Student: How does a binder grip a surface where a few aromatic rings lie among many charged and polar side chains? That is the problem at this site on 2-amino-4-hydroxy-6-hydroxymethyldihydropteridine pyrophosphokinase from an Alphaproteobacteria bacterium.

The target is: MCSRTILIGLGANLNSYFGTPKQTLEAVVENFAANEIQLVASSAWFGSTPVPKSDQPDFVNGVVQVKTALNAHDLLARLHEIEATFGRQRRAVNEARCVDLDLLAYGAQVSDGSDGGPVLPHPRMHQRLFVLVPLAQILPEWRHPKLGKSAQALLTELDRTAAAIWQLPD

The starting minibinder, of 82 residues, is: QRRLSLRSREERERRHQKKNREEFYARLRAFKKRMKKAEGKGKAFTPKEVREEIRRILEEIDEKAEREQEEDEREELRRLLQ

Computed backbone of the complex, before any changes:
Amino acid sequence: MCSRTILIGLGANLNSYFGTPKQTLEAVVENFAANEIQLVASSAWFGSTPVPKSDQPDFVNGVVQVKTALNAHDLLARLHEIEATFGRQRRAVNEARCVDLDLLAYGAQVSDGSDGGPVLPHPRMHQRLFVLVPLAQILPEWRHPKLGKSAQALLTELDRTAAAIWQLPD
Amino acid sequence: QRRLSLRSREERERRHQKKNREEFYARLRAFKKRMKKAEGKGKAFTPKEVREEIRRILEEIDEKAEREQEEDEREELRRLLQ
């Protein structure tokens, strides 16, 4: 069976009924199997400052590689369902959700989203430290299908003065 | 309103959060066992049924957590007033 490289970005910066953002994201990843999404590889969790700068709490971010029979359109819809399940706000007045799940790449597909499906690869992933750092940790040689550059090359080119990122303990 | 009172609330929240995580993982393990047994009897759960059961588990935990938070807030208000 030939596997395609499917990449999902995860982020959270709010506590939930599970606990910290990290504990919430761990529960999200555990829930992937029930959603027909099989985990192939997982980065460490990273703390990051908000982008753009704001008074929001720092984020926890990670990247995972997955395998699934879902096509890109159905996978994106499933990720939104998972966000809704785990992202319910209990207390926060001005915050939209606890969990962000981004479909970063689906094999070598390139799409502008005009058919109602995902924009692929994610249009801003190559500009985000909180994506490129964890991605390069697990797949430094992954090649961006539109830009033609490896994850490591994209990370090396990125201006790191605008944001901070650090690896969290296990 | 004291700094100690704020820390006491934070401690209760941590205990509730830990209990919610433990309950989620315990119920998830139990459901996985049910799925394996049902599959062996030719009554495998459909993917939709699996998603619906997990959603139900999470909703029940969330509802319980909401009730506990409301009870904690009511008790704290009672202490502040007398």
């Amino acid at each position: 069976m030939c596997s395609r490289t499917i990449l999902i970005g995860l982020g959270a910066n709010l506590n939930s009924y599970f606990g910290t953002p990290k504990q919430t994201l761990e529960a999200v990843v555990e829930n992937f199997a029930a959603n027909e999404i099989q985990l192939v590889a997982s980065s460490a969790w990273f703390g990051s400052t908000p982008v753009p700068k704001s008074d929001q709490p720092d984020f926890v971010n990670g990247v995972v590689q997955v395998k699934t029979a879902l096509n890109a359109h159905d996978l994106l819809a499933r990720l939104h369902e998972i966000e809704a399940t785990f992202g319910r706000q209990r207390r926060a007045v001005n915050e939209a959700r606890c969990v962000d799940l981004d479909l970063l790449a689906y094999g070598a597909q390139v799409s502008d989203g005009s058919d109602g499906g995902p924009v692929l690869p994610h249009p801003r992933m190559h500009q985000r430290l909180f994506v490129l750092v964890p991605l390069a940790q697990i797949l430094p040689e992954w090649r961006h299908p539109k830009l033609g550059k490896s994850a490591q090359a994209l990370l090396t080119e990125l201006d790191r003065t605008a944001a901070a990122i650090w690896q969290l303990p296990d | 309103q004291r700094r100690l009172s704020l820390r006491s609330r934070e401690e209760r929240e941590r205990r509730h959060q830990k209990k919610n995580r433990e309950e989620f993982y315990a119920r998830l393990r139990a459901f996985k066992k049910r799925m394996k047994k049902a599959e062996g009897k030719g009554k495998a759960f459909t993917p939709k049924e699996v998603r619906e059961e997990i959603r139900r588990i999470l909703e029940e935990i969330d509802e319980k957590a909401e009730r506990e938070q409301e009870e904690d807030e009511r008790e704290e208000l009672r202490r502040l007033l007398q």

Tutor: It has to cover nonpolar surface while finding partners for the polar groups it takes out of water. All the structures and binding outcomes here are computational estimates, and none has been measured. Each design is built from and compared with the best so far, called the reference.

Student: What does Asp62Glu do? Asp62, in the binder's second helix, rests against target Tyr17.

Tutor: It is expected to enhance affinity, and this design becomes the reference. Glu62 keeps that contact and also meets target Arg88. The extra methylene probably gives the acid enough reach to approach this basic loop residue.

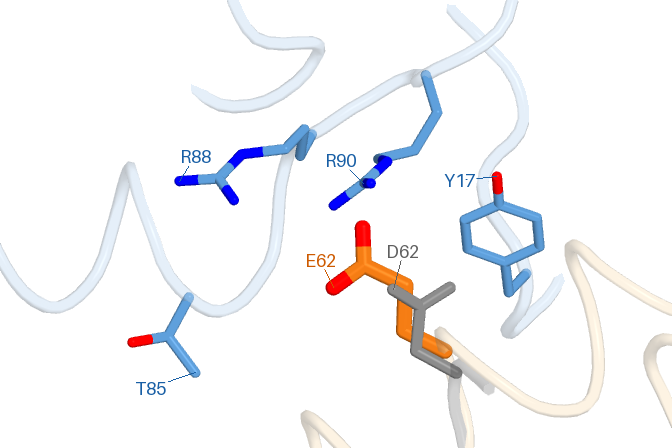
Asp62Glu, with the old side chain gray, the new one orange, and target Tyr17, Thr85, Arg88 and Arg90 blue. Each close-up shows one of several predicted models, with close polar atoms joined by dashes; the discussion ignores those that don't recur across predictions.

Student: In the first helix, binder Gln17 hydrogen-bonds to the backbone of target Ser16 and lies along Tyr17, Phe18 and Gly19. What about Gln17Glu?

Tutor: That is expected to reduce affinity, so glutamine stays. Glutamate gains a salt bridge to target Arg90 but loses the Ser16 bond and the Tyr17 contact. This loop may need the amide's hydrogen-bond donor, which a carboxylate lacks.

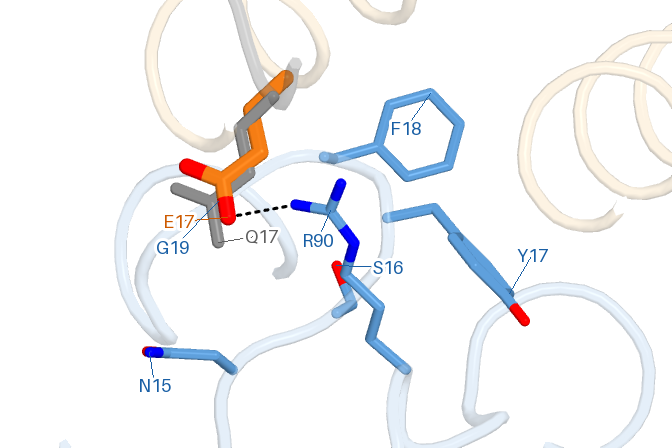
Gln17Glu beside target Ser16, Tyr17, Phe18, Gly19 and Arg90.

Student: And Arg51Ala? In the second helix, Arg51 forms a salt bridge with target Glu36 and touches Asn35 and the similarly charged Arg78.

Tutor: Reduced affinity is expected, and arginine is kept. Alanine only grazes target Ala34 and Asn35. Losing the bridge and packing apparently outweighs both relief from repulsion and some new contacts elsewhere.

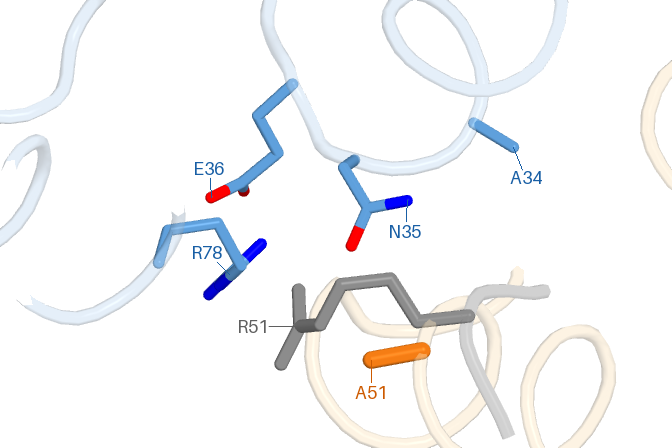
Arg51Ala with target Ala34, Asn35, Glu36 and Arg78.

Student: Pro47, earlier in that helix, leans on target Glu36. How does Pro47His fare?

Tutor: Predicted affinity is about the same, so the reference stands. Histidine also touches Glu36 without a salt bridge, plausibly because it is mostly uncharged.

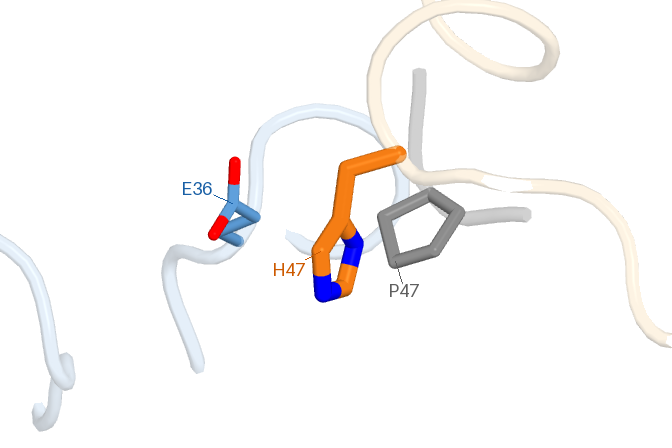
Pro47His next to target Glu36.

Student: What of Val50Tyr, a turn along, where valine sits against target Ala34?

Tutor: This substitution is expected to reduce affinity and is dropped. Tyrosine still meets Ala34 and finds no new partner. The contacts leave the loss unexplained, though the ring may be too bulky.

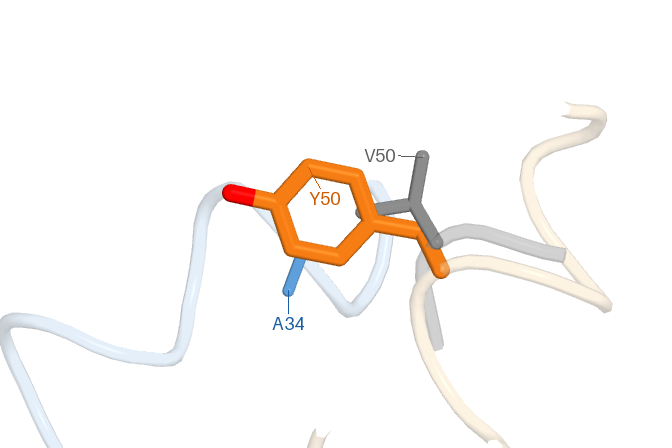
Val50Tyr beside target Ala34.

Student: Binder Arg56, in the second helix, has no stable contact with the target. Does Arg56Lys matter?

Tutor: It is expected to leave affinity essentially unchanged and is not kept. Lysine preserves the charge and likewise has no lasting partner.

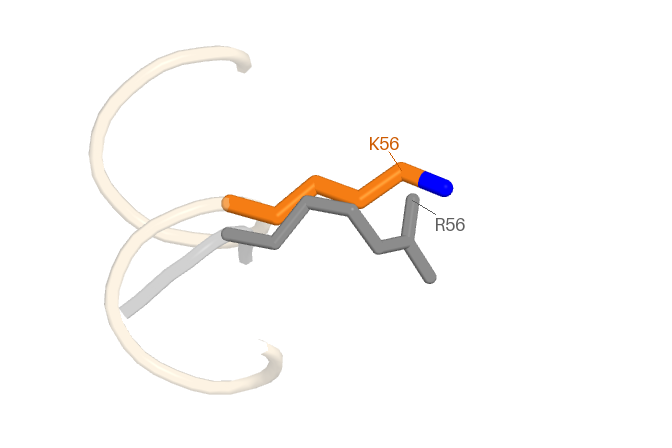
Arg56Lys, with no target residue near enough to draw.

Student: What about Glu73Trp, farther along? Glu73 pairs with target Arg91 in the starting model, but has no persistent contact in the reference.

Tutor: The expectation is reduced affinity, so glutamate remains. Tryptophan finds no steady partner, although binder Phe24 and Tyr25 gain contacts elsewhere. Lost long-range attraction to Arg91 is one possible cause.

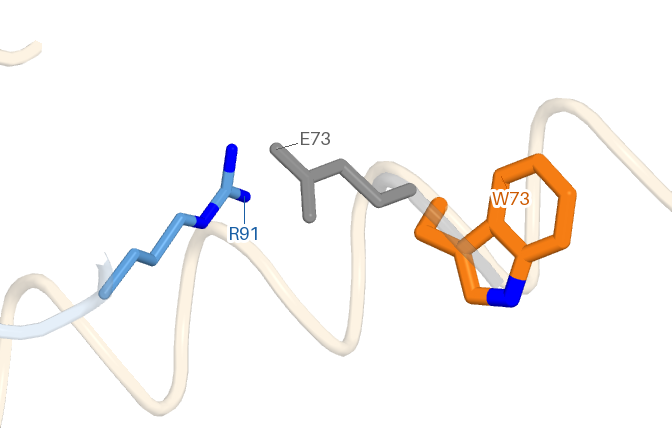
Glu73Trp near target Arg91.

Student: Suppose Arg21Ala comes with Glu62Asp. Arg21, in the first helix, touches target Phe18 and Gln23, hydrogen-bonding to Gln23 and the Phe18 backbone. Glu62 touches target Tyr17 and Arg88.

Tutor: Together they are expected to reduce affinity greatly, and neither is kept. The binder cannot be placed reliably, so its new contacts are unknown. Alanine cannot make arginine's side-chain bonds, but Glu62Asp also reverses an earlier gain, so the loss cannot be assigned to Arg21Ala alone.

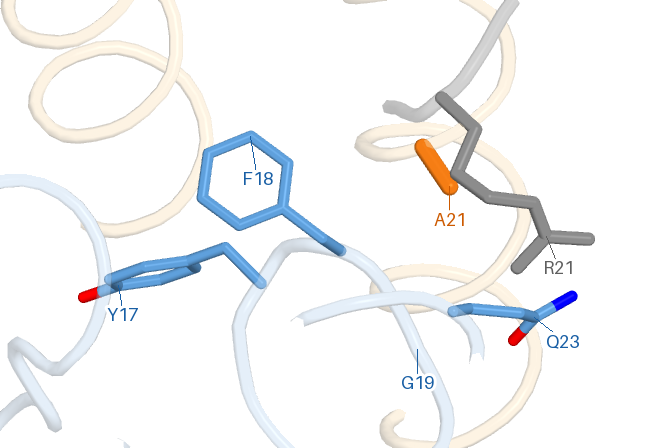
Arg21Ala with target Tyr17, Phe18, Gly19 and Gln23.

Student: How about Arg51Glu with Ile54Leu? Arg51 bridges to target Glu36, while Ile54, a turn away, brushes target Asn31 and Ala34.

Tutor: A large reduction in affinity is expected, and the reference holds. No trustworthy bound arrangement emerges. An acid facing Glu36 could turn attraction into repulsion, though leucine's share is not isolated.

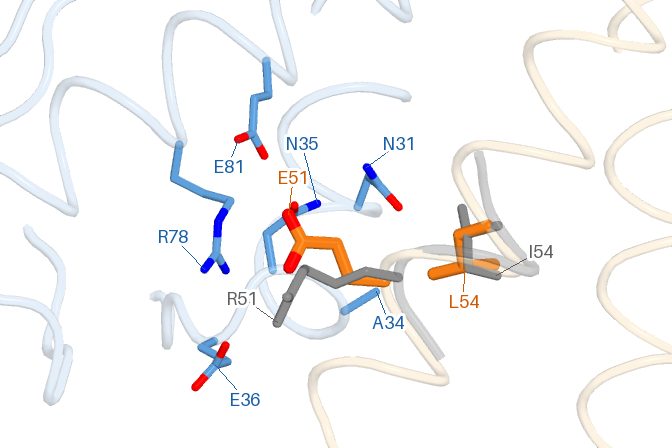
Arg51Glu and Ile54Leu laid onto the reference's pose, near target Asn31, Ala34, Glu36, Arg78 and Glu81.

Student: Glu66, in the second helix, only skims target Arg90. What does Glu66Leu do?

Tutor: Expected affinity hardly moves, and glutamate stays. Leucine makes no consistent contact, suggesting that the glancing one contributes little.

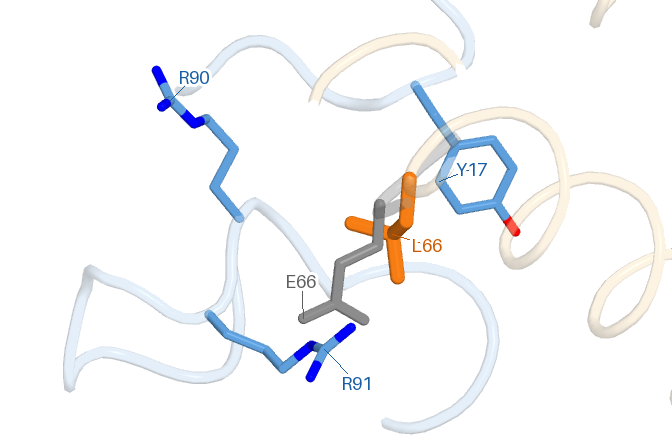
Glu66Leu with target Tyr17, Arg90 and Arg91.

Student: And Arg51Glu with Ala65Asp? That changes the partner of target Glu36 and a second-helix alanine lightly touching target Tyr17.

Tutor: This pair is expected to reduce affinity and is set aside. The binding geometry is uncertain. Repulsion from Glu36 may again contribute, as may the cost of putting a charge beside an aromatic ring.

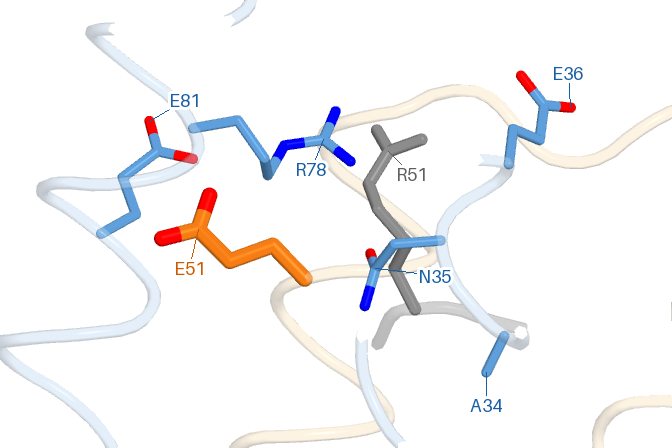
Arg51Glu among target Ala34, Asn35, Glu36, Arg78 and Glu81.

Student: What if Arg51Tyr accompanies Glu62Asp? Arg51 meets target Asn35, Glu36 and Arg78, and Glu62 meets target Tyr17 and Arg88.

Tutor: That is expected to reduce affinity sharply, so both are discarded. The model offers no dependable placement. Tyrosine cannot supply a salt bridge and aspartate has less reach, so both could contribute.

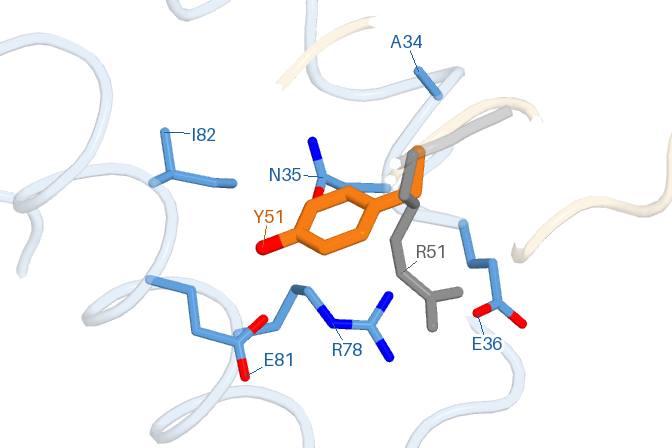
Arg51Tyr laid onto the reference's pose, near target Asn35, Glu36, Arg78, Glu81 and Ile82.

Student: What happens with Phe24Tyr and Ala65Gly? Phe24, in the first helix, lies against target Phe18, and Ala65 just reaches target Tyr17.

Tutor: They are expected to enhance affinity, and both enter the reference. Tyr24 keeps the Phe18 contact, while Gly65 has no steady partner. Binder Tyr25 now touches target Phe18 and hydrogen-bonds to Glu30. The first helix may settle more favorably, but neither substitution can be credited alone.

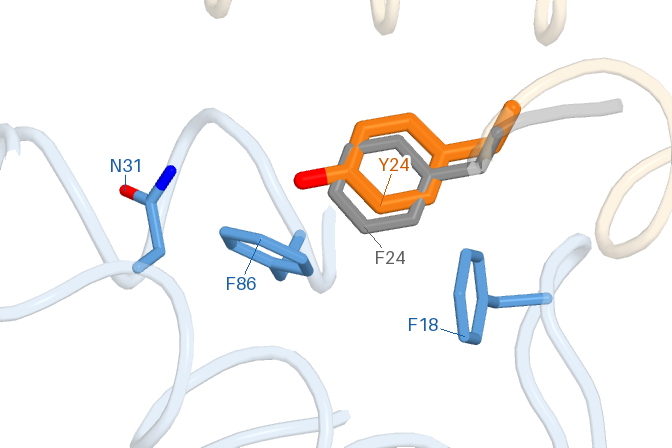
Phe24Tyr with target Phe18, Asn31 and Phe86.

Student: In this reference, Leu28 of the first helix has no sustained target contact. What about Leu28Met?

Tutor: No appreciable change in affinity is expected, so leucine stays. Methionine also lacks a steady partner. A hydrogen bond appears between binder Tyr24 and target Asn31, without evident net benefit.

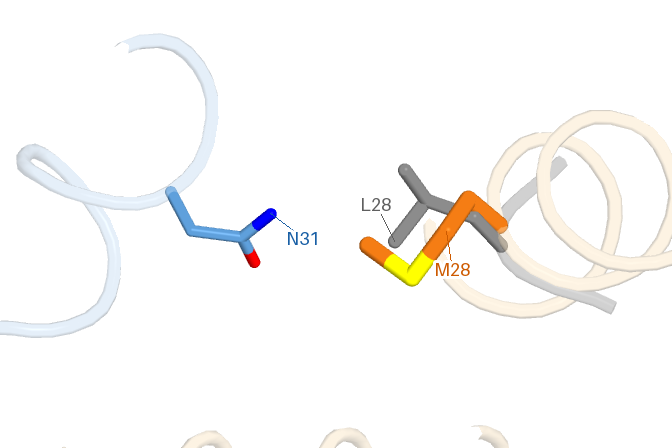
Leu28Met near target Asn31.

Student: How do Pro47Lys and Ile54Gly fare together? Pro47 touches target Glu36, and Ile54 grazes target Asn31 and Ala34.

Tutor: Enhanced affinity is expected, and both are carried forward. Lys47 forms a salt bridge with Glu36, while Gly54 remains in slight contact with the same neighbors. Binder Tyr24 now touches target Ala27 and bonds to its backbone, and binder Gln17 gains contact with target Tyr17, although Tyr25 loses its recent gains. Since histidine at 47 makes little difference, a full positive charge may matter, but removing bulk at 54 could also explain the result.

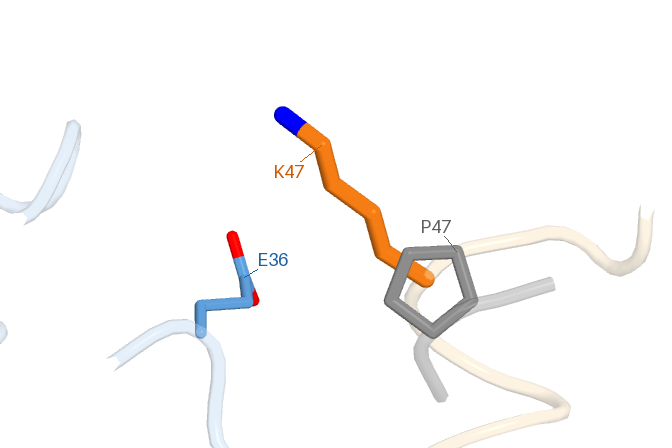
Pro47Lys beside target Glu36.

Student: Leu58, in the second helix, nestles against target Phe18, Thr85 and Phe86. What does Leu58Val do?

Tutor: It is expected to enhance affinity greatly and joins the reference. Valine keeps those partners, and hydrogen bonds appear elsewhere: binder Tyr24 and the Gly54 backbone each bond to target Asn31, and the binder's Arg51 backbone bonds to that of target Ala34. The shorter side chain probably lets the helix sit closer while still covering the aromatic patch.

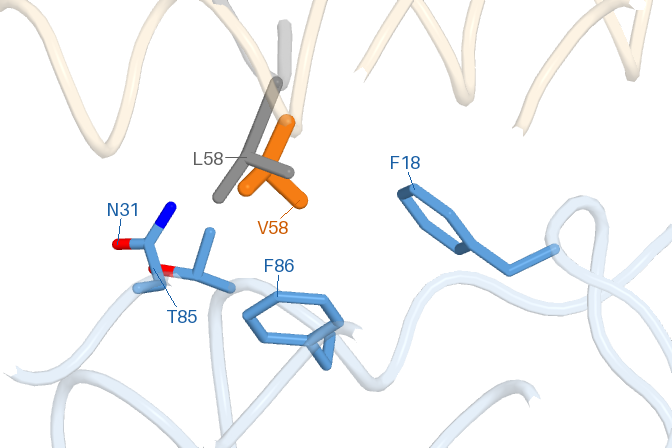
Leu58Val with target Phe18, Asn31, Thr85 and Phe86.

Student: Which design is best overall?

Tutor: This one, combining Phe24Tyr, Pro47Lys, Ile54Gly, Leu58Val, Asp62Glu and Ala65Gly. Its interface is confidently modelled, and the substitutions are expected to enhance affinity greatly over the start.

Its sequence is: QRRLSLRSREERERRHQKKNREEYYARLRAFKKRMKKAEGKGKAFTKKEVREEGRRIVEEIEEKGEREQEEDEREELRRLLQ

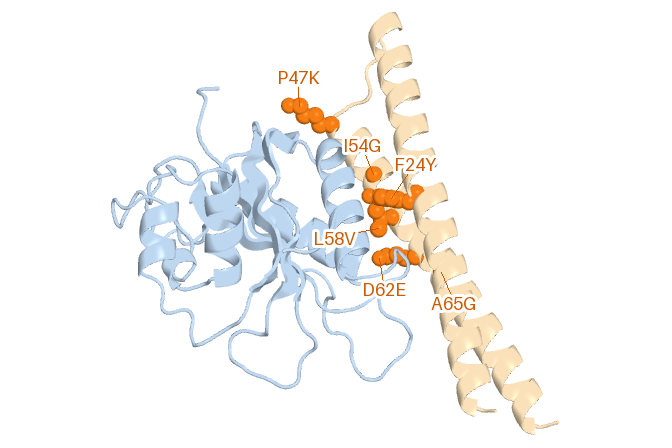
The final complex, with the target pale blue, the binder pale orange, and side chains that differ from the start as orange spheres.

Student: So what does this target want from a binder?

Tutor: The predictions favor a compact nonpolar center surrounded by matched polar groups. On the first helix, Gln17, Asn20 and Arg21 hydrogen-bond to the target's loop backbone from Ser16 to Phe18. Tyr24 offers a ring to target Phe18 and hydrogen bonds to Ala27 and Asn31, while Tyr25 and Leu28 lie against target Glu30 in the final model.

On the second helix, they favor a small hydrophobic valine at 58 against target Phe18 and Phe86, valine over tyrosine at 50, and glutamate over aspartate at 62, beside target Tyr17. The glycines at 54 and 65 are supported only alongside other substitutions. At the edges, binder Lys47 pairs with target Glu36, and binder Glu70 with target Arg91. Arg51 is worth keeping, since every design replacing it fares worse, although its own bridge to Glu36 is absent from the final model.

The predictions disfavor an acid at binder position 17, bulky rings at 50 and 73, and the combinations that put an acid at 51 or remove Arg21.